User: What surface does this minibinder cover on its target, a cell division protein from Bacillales?

Target: MEERQLGPISALILQGAVKLIELYYYALIARILLSWLPQLQGNRFAEFLFRITEPYLSIFRRFIPPLGMIDISPIVAFIAYRFLSGFLLDGLVQVFRFINV

Starting binder: SEEAQLMRVVRSFSDGEHLAELVRAVFGVIGEMAELVRQQRAVERRQEEEGPTEETDAELARLNREFMARDAQLTALFFAFAGYREAVEANN

Structure prediction before any mutation:
């Protein structure tokens, strides 16, 4: 790997992107954990968490029916998030190393 | 260095070898759960047609126990999947 592949602007942007992706990653984990703790779902933190994660999770809910009483679509969405975020970050790194700013 | 630390985090999102095994396990369990639901629906239809019996009540109880066992498996796989990135980041 070349030592000067990332310029200072690219490194700053990538750092911001990584932090946002990590934050949403943990938000998804928390959302899934709350599905196992229904007594906690009525508070304002749970409502906020629901609101920020629902745009992503609802995409998967359209295609993945529940199994009996259990909605498995958040788990599938979480797996997809791992692949999508990895692909996005790898692509961003490649672009930034190519343009070197 | 800061770039090296940043790249370790980036790579933790894309390390795929053990991830494929976890994905296969998750969808395997999901497939088993889907089959159990199909069987439950078949027994429920028999109860609607013939009324509840001791045999159909027992069969539904067994199927529910097997479904809950798979739900527990799926939960454990979720924790393995969620923790995998952290383990990769810490080791690399």
């Amino acid at each position: 790997m070349e030592e000067r592949q990332l310029g200072p602007i690219s490194a700053l942007i990538l750092q911001g992107a990584v932090k946002l992706i990590e934050l949403y990653y943990y938000a998804l984990i928390a959302r899934i954990l709350l599905s196992w703790l229904p007594q906690l779902q009525g508070n304002r933190f749970a409502e906020f968490l629901f609101r920020i994660t629902e745009p992503y999770l609802s995409i998967f809910r359209r295609f993945i029916p529940p199994l009996g009483m259990i909605d498995i679509s958040p788990i599938v969405a979480f797996i997809a998030y791992r692949f999508l975020s990895g692909f996005l970050l790898d692509g961003l790194v490649q672009v930034f190393r190519f343009i070197n700013v | 260095s800061e770039e090296a630390q940043l790249m370790r985090v980036v790579r933790s999102f894309s390390d795929g070898e053990h991830l494929a095994e976890l994905v296969r396990a998750v969808f395997g369990v999901i497939g088993e759960m889907a089959e159990l639901v199909r069987q439950q629906r078949a027994v429920e239809r028999r109860q609607e047609e013939e009324g509840p019996t001791e045999e159909t009540d027992a069969e539904l109880a067994r199927l529910n126990r097997e479904f809950m066992a798979r739900d527990a498996q799926l939960t454990a796989l979720f924790f393995a999947f969620a923790g995998y990135r952290e383990a990769v980041e810490a080791n690399n």

Reply: It covers a largely hydrophobic, helical surface with a few charged residues. Binder helix 1 lies along target Leu14, Val18, Leu89 and Val93. Helix 2 follows the target from Leu67 to Phe83, and helix 3 reaches target Glu22, Tyr25, Trp36 and Arg82. All structures and binding effects here are computed rather than observed.

User: Is the F27M mutant an improvement over the starting design?

Reply: No, it is predicted to be a large step backward. Binder Phe27, in helix 2, rests against target Val76. With methionine, the complex has no reliable pose, so the new contacts are unknown. A flexible chain may be a poor substitute for the rigid ring.

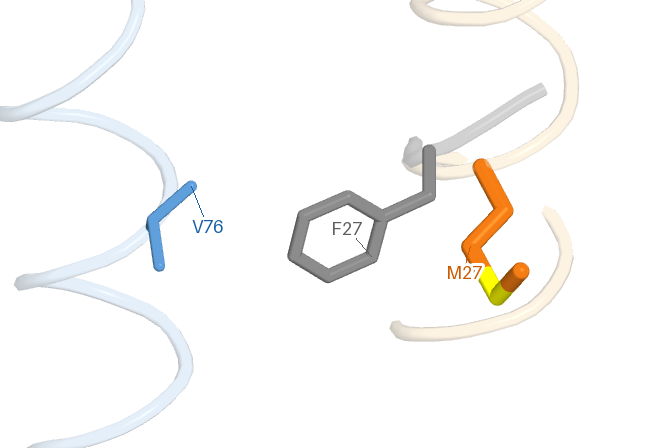
F27M beside target Val76, with the old side chain in gray, the new one in orange and target residues in blue. These views use one predicted model apiece and draw its polar contacts as dashes; only those that persist from model to model count as bonds in the text.

User: Would L74V likely compromise the binder's hold?

Reply: Yes, the predicted hold is far weaker. Binder Leu74, in helix 3, meets target Ile75, while the mutant cannot be placed with confidence. Valine is shorter and less suited to a helix, and either could matter.

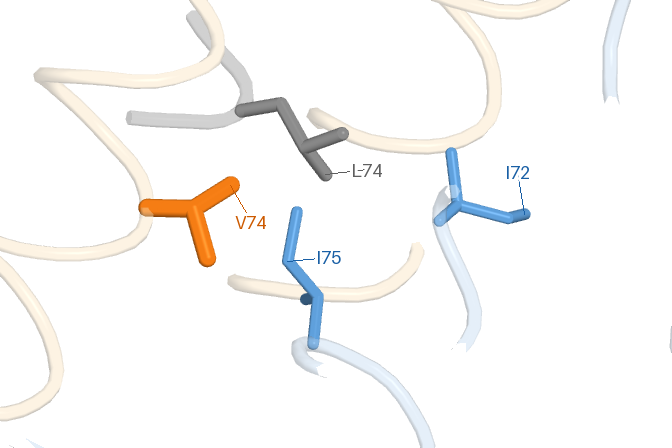
L74V with target Ile72 and Ile75.

User: Does E86L strengthen binding?

Reply: No, computed binding gets much weaker. Binder Glu86, in helix 3, lies against target Tyr26 and hydrogen-bonds to it. A leucine side chain cannot make that bond, a plausible cost, though the mutant's pose is uncertain.

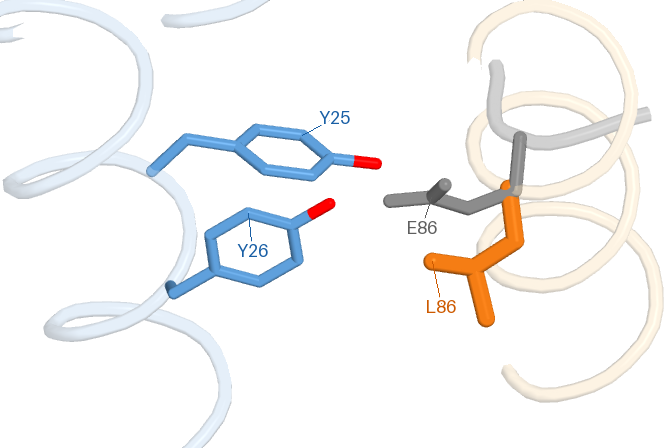
E86L laid onto the starting design's pose, with target Tyr25 and Tyr26.

User: Is E89D an improvement?

Reply: No, it is a predicted step backward. Binder Glu89, in helix 3, sits near the likewise negative target Glu22. Aspartate shortens the side chain but keeps the charge. No dependable pose emerges to explain the decline.

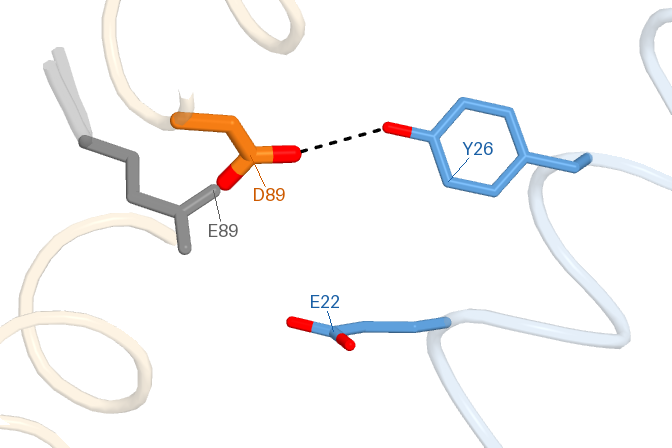
E89D near target Glu22 and Tyr26.

User: Would V23Y loosen the hold?

Reply: Yes, it is expected to. Binder Val23, in helix 2, touches target Phe83. Tyrosine may be too bulky for that space, although the mutant's placement is too doubtful to show it.

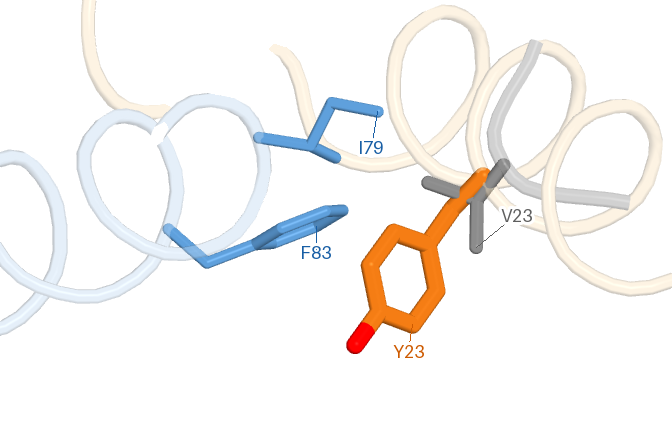
V23Y with target Ile79 and Phe83.

User: Does E3L strengthen the binder's grip?

Reply: No, predicted binding falls sharply. Binder Glu3, in helix 1, contacts target Leu6 and forms a salt bridge with target Arg97. Leucine removes the charge needed for that pairing, which may be why no convincing bound arrangement appears.

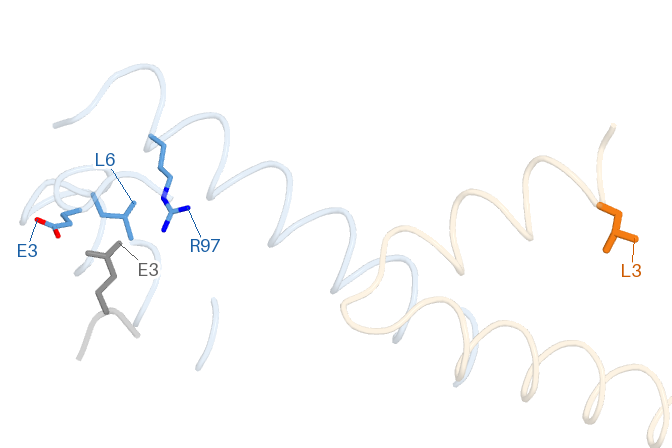
E3L laid onto the starting design's pose, with target Glu3, Leu6 and Arg97.

User: Is F81D an improvement over the starting design?

Reply: Yes, a large predicted improvement, making it the current lead. Binder Phe81, in helix 3, lies against target Phe78, Ile79 and Arg82. Aspartate keeps contact with Arg82, forms a salt bridge to it and hydrogen-bonds to target Tyr25. This spot seems to reward a polar partner more than hydrophobic bulk.

Elsewhere, binder Val23 reaches target Ile79, and binder Asp71 and Ala72 meet target Trp36. Binder Asp71 leaves target Ile70, and binder Phe78 leaves target Trp36.

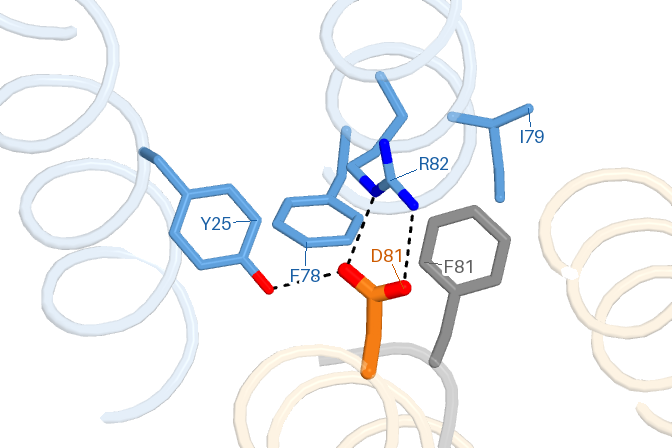
F81D among target Tyr25, Phe78, Ile79 and Arg82.

User: Would adding T75I compromise the current lead's hold?

Reply: Yes, severely, according to the prediction. Binder Thr75, in helix 3, hydrogen-bonds to target Trp36 in the current lead. Isoleucine trades that bond for nonpolar contact with target Ile32, Leu33 and Trp36. Helix 1 contacts also rearrange, with binder Leu6 and Val9 losing target Val18. The added packing apparently cannot make up for these losses.

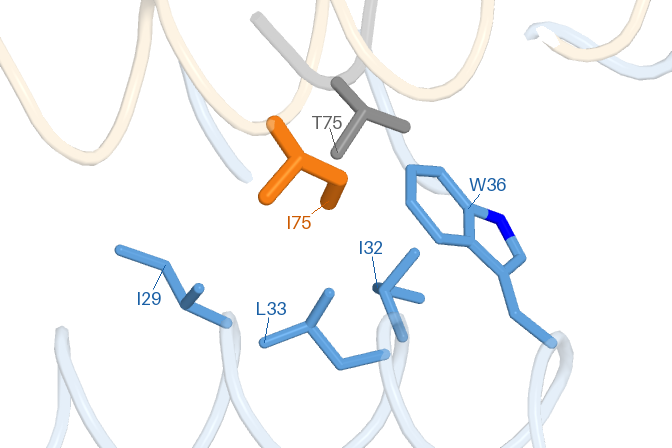
T75I with target Ile29, Ile32, Leu33 and Trp36.

User: Does V23A strengthen binding?

Reply: Yes, modelled binding strengthens, and F81D+V23A becomes the current lead. Binder Val23 touches target Ile79 and Phe83, whereas alanine keeps only Phe83. Binder Phe27 regains target Val76 and binder Arg85 regains target Arg82, though binder Phe78 and Phe79 lose target Ile29. Together with the tyrosine result, this suggests that a small side chain lets helix 2 settle better.

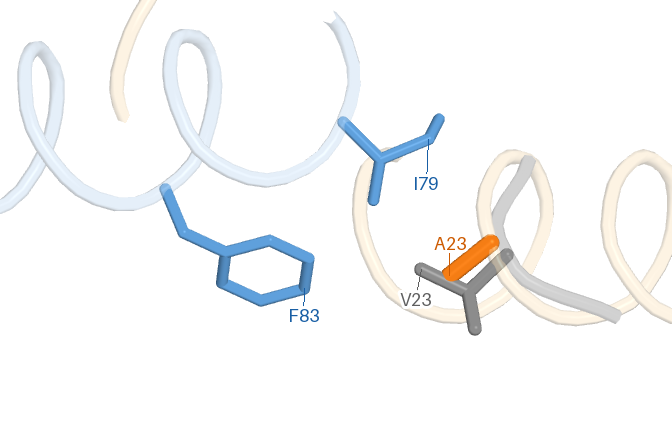
V23A with target Ile79 and Phe83.

User: Is the H18D mutant an improvement over the current lead?

Reply: No, it is a major predicted setback. Binder His18, in helix 2, only grazes target Arg82, and aspartate makes a salt bridge with it. However, binder Val10, Ala23 and Phe27 lose target Leu14, Phe83 and Val76, respectively. Since the arginine already pairs with binder Asp81, a second acid may add little while disturbing the packing.

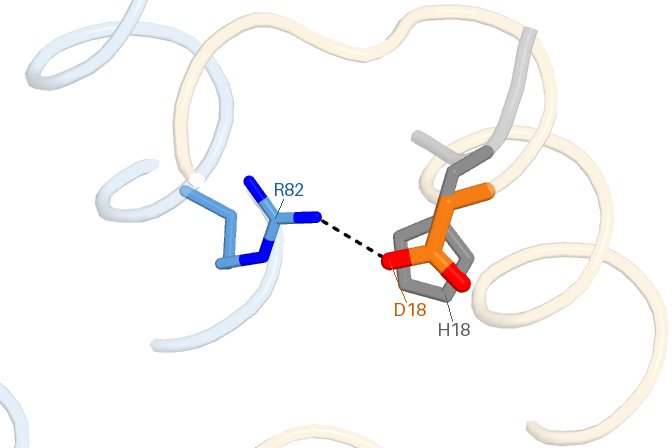
H18D beside target Arg82.

User: Would V10M likely weaken the hold?

Reply: Yes, the computed hold is much weaker. Binder Val10, in helix 1, fits among target Leu14, Leu89 and Val93. Methionine exchanges Leu14 for target Val18, while binder Glu3 loses its contacts with target Gln5 and Leu6, including a hydrogen bond to the Leu6 backbone. The longer chain may displace the start of the helix.

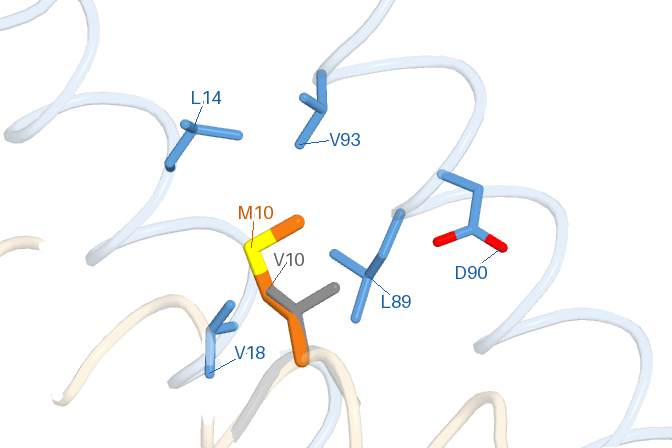
V10M among target Leu14, Val18, Leu89, Asp90 and Val93.

User: Does F78V strengthen the binder's grip?

Reply: Yes, predicted binding improves, so F81D+V23A+F78V is now the current lead. Binder Phe78, in helix 3, contacts target Ile32, Ile75 and Phe78. Valine swaps Ile75 for target Ile29 and keeps the others. Binder Phe67 also gains target Leu67, and binder Met68 and Asp71 gain target Ile70, though binder Val10 loses target Leu14. Less bulk may let helix 3 sit closer to the target loop.

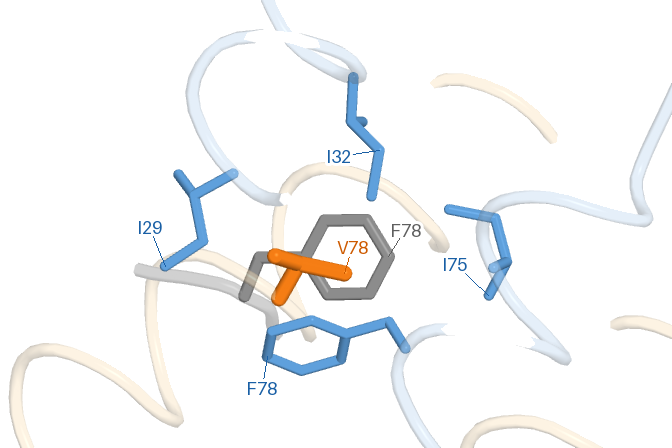
F78V with target Ile29, Ile32, Ile75 and Phe78.

User: Is A34M an improvement?

Reply: No, it is predicted to be on par, and the current lead stays. Binder Ala34, in helix 2, scarcely reaches target Leu67. Methionine makes fuller contact with that loop residue, with no evident benefit.

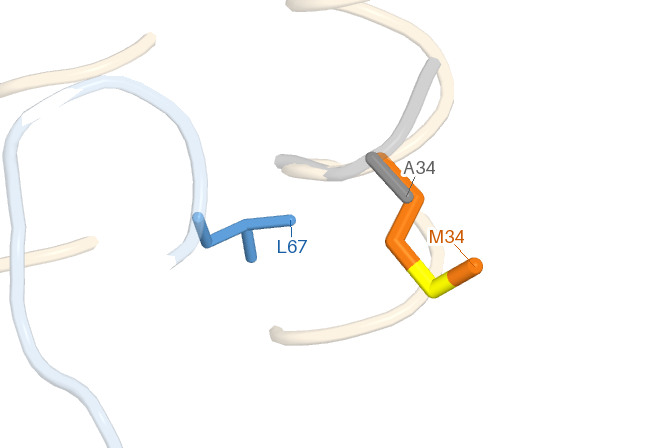
A34M beside target Leu67.

User: Would A34Y compromise the hold?

Reply: Unlikely; the modelled hold stays about the same. Tyrosine also turns alanine's glancing contact with target Leu67 into real packing. Other binder residues already cover that leucine, which may explain why neither larger side chain helps. Alanine is kept.

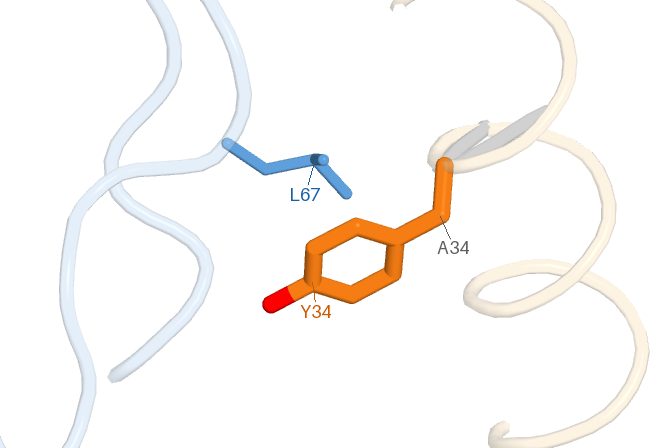
A34Y beside target Leu67.

User: Does R41Y strengthen binding?

Reply: No, computed binding stays roughly where it is, so the change is not kept. Binder Arg41, in helix 2, only brushes target Gly68, and tyrosine does the same. The position seems too peripheral for a ring to help.

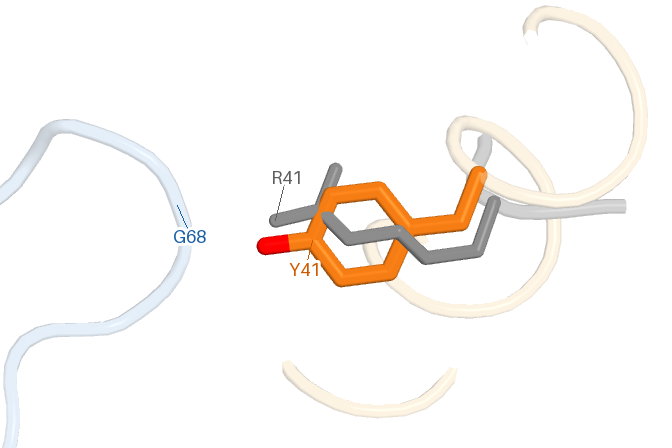
R41Y near target Gly68.

User: Is M7W an improvement over the current lead?

Reply: No, the prediction puts them level. Binder Met7, in helix 1, touches target Val93. Tryptophan keeps that contact and adds target Glu2, Glu3, Leu6 and Leu14. Meanwhile, binder Val10 gains target Leu14 but loses target Leu89 and Val93. The gains and losses may cancel, and methionine stays.

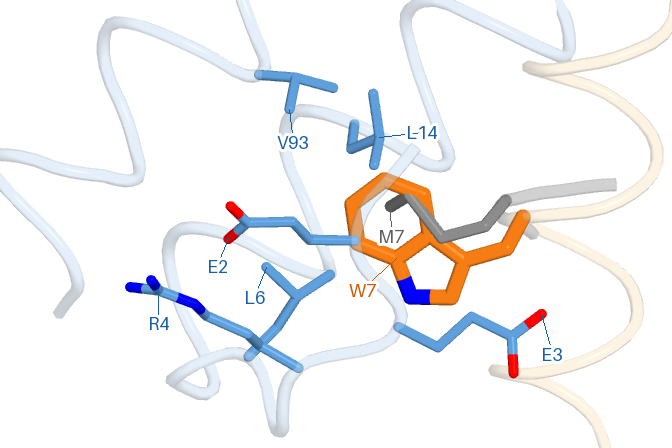
M7W with target Glu2, Glu3, Arg4, Leu6, Leu14 and Val93.

User: Would R41N loosen the hold?

Reply: Probably not; the expected hold is about the same. Asparagine gives up binder Arg41's faint touch on target Gly68 and finds no lasting partner. As with tyrosine, little seems to depend on this position, and arginine stays.

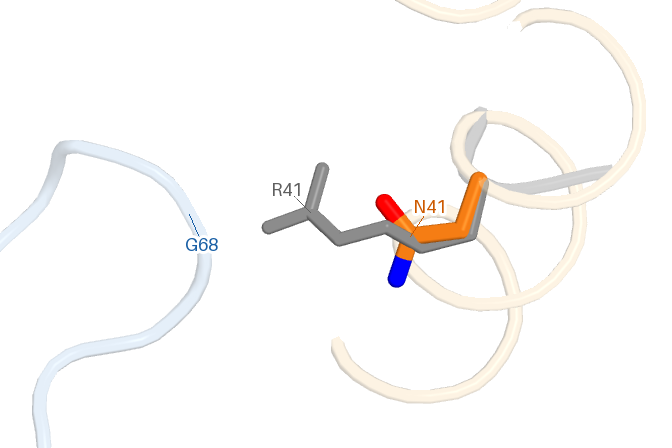
R41N near target Gly68.

User: Does F13L strengthen the binder's grip?

Reply: No, predicted binding is roughly unchanged, and the current lead stands. Binder Phe13, in helix 1, contacts target Ile21, Glu22, Tyr25 and Leu89. Leucine retains Ile21, Leu89 and the backbone hydrogen bond to target Arg82. Binder Val9 loses target Glu22, and binder Val10 trades target Leu89 and Val93 for Leu14. The contacts do not explain why these losses cost so little.

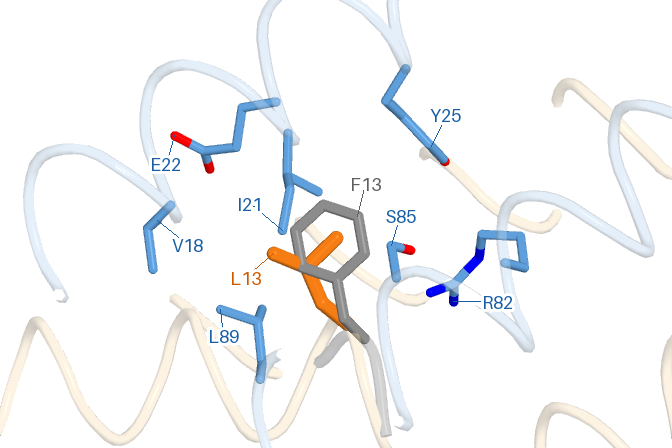
F13L among target Val18, Ile21, Glu22, Tyr25, Arg82, Ser85 and Leu89.

User: Which design comes out best overall?

Reply: V23A+F78V+F81D, which is predicted to bind far better than the starting design, with a confidently modelled interface.

Its sequence: SEEAQLMRVVRSFSDGEHLAELARAVFGVIGEMAELVRQQRAVERRQEEEGPTEETDAELARLNREFMARDAQLTALVFADAGYREAVEANN

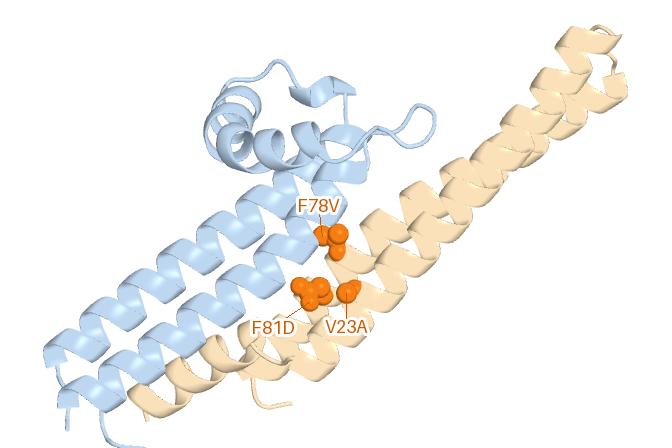
The final complex, with the target in pale blue, the binder in pale orange and the side chains of V23A+F78V+F81D as orange spheres.

User: What does this target want from a binder?

Reply: The predictions favor close hydrophobic packing with a few well-placed polar groups. The largest gain comes from binder Asp81 meeting target Arg82 and Tyr25. Compact side chains are preferred at binder position 23, with alanine against target Phe83, and at position 78, with valine against target Ile29, Ile32 and Phe78.

They also favor keeping binder Val10, Phe27 and Leu74 for packing, Thr75 for its hydrogen bond to target Trp36, and Glu3 for its bond to the backbone of target Leu6. Binder Ser14 and Arg85 make polar links to target Asp90 and Glu22, respectively, though no mutant tests them. In the starting design, glutamate fares better than leucine at binder position 86 or aspartate at 89, although neither glutamate shows a favorable contact in the final interface.

On the binder, the predictions argue against a bulky ring at 23, a long methionine at 10, another acid at 18, and hydrophobic replacements at 3 or 75. Position 13 accepts phenylalanine or leucine, and the changes at 7, 34 and 41 make little difference. Extra contact alone does not ensure stronger predicted binding, especially when neighboring contacts are lost.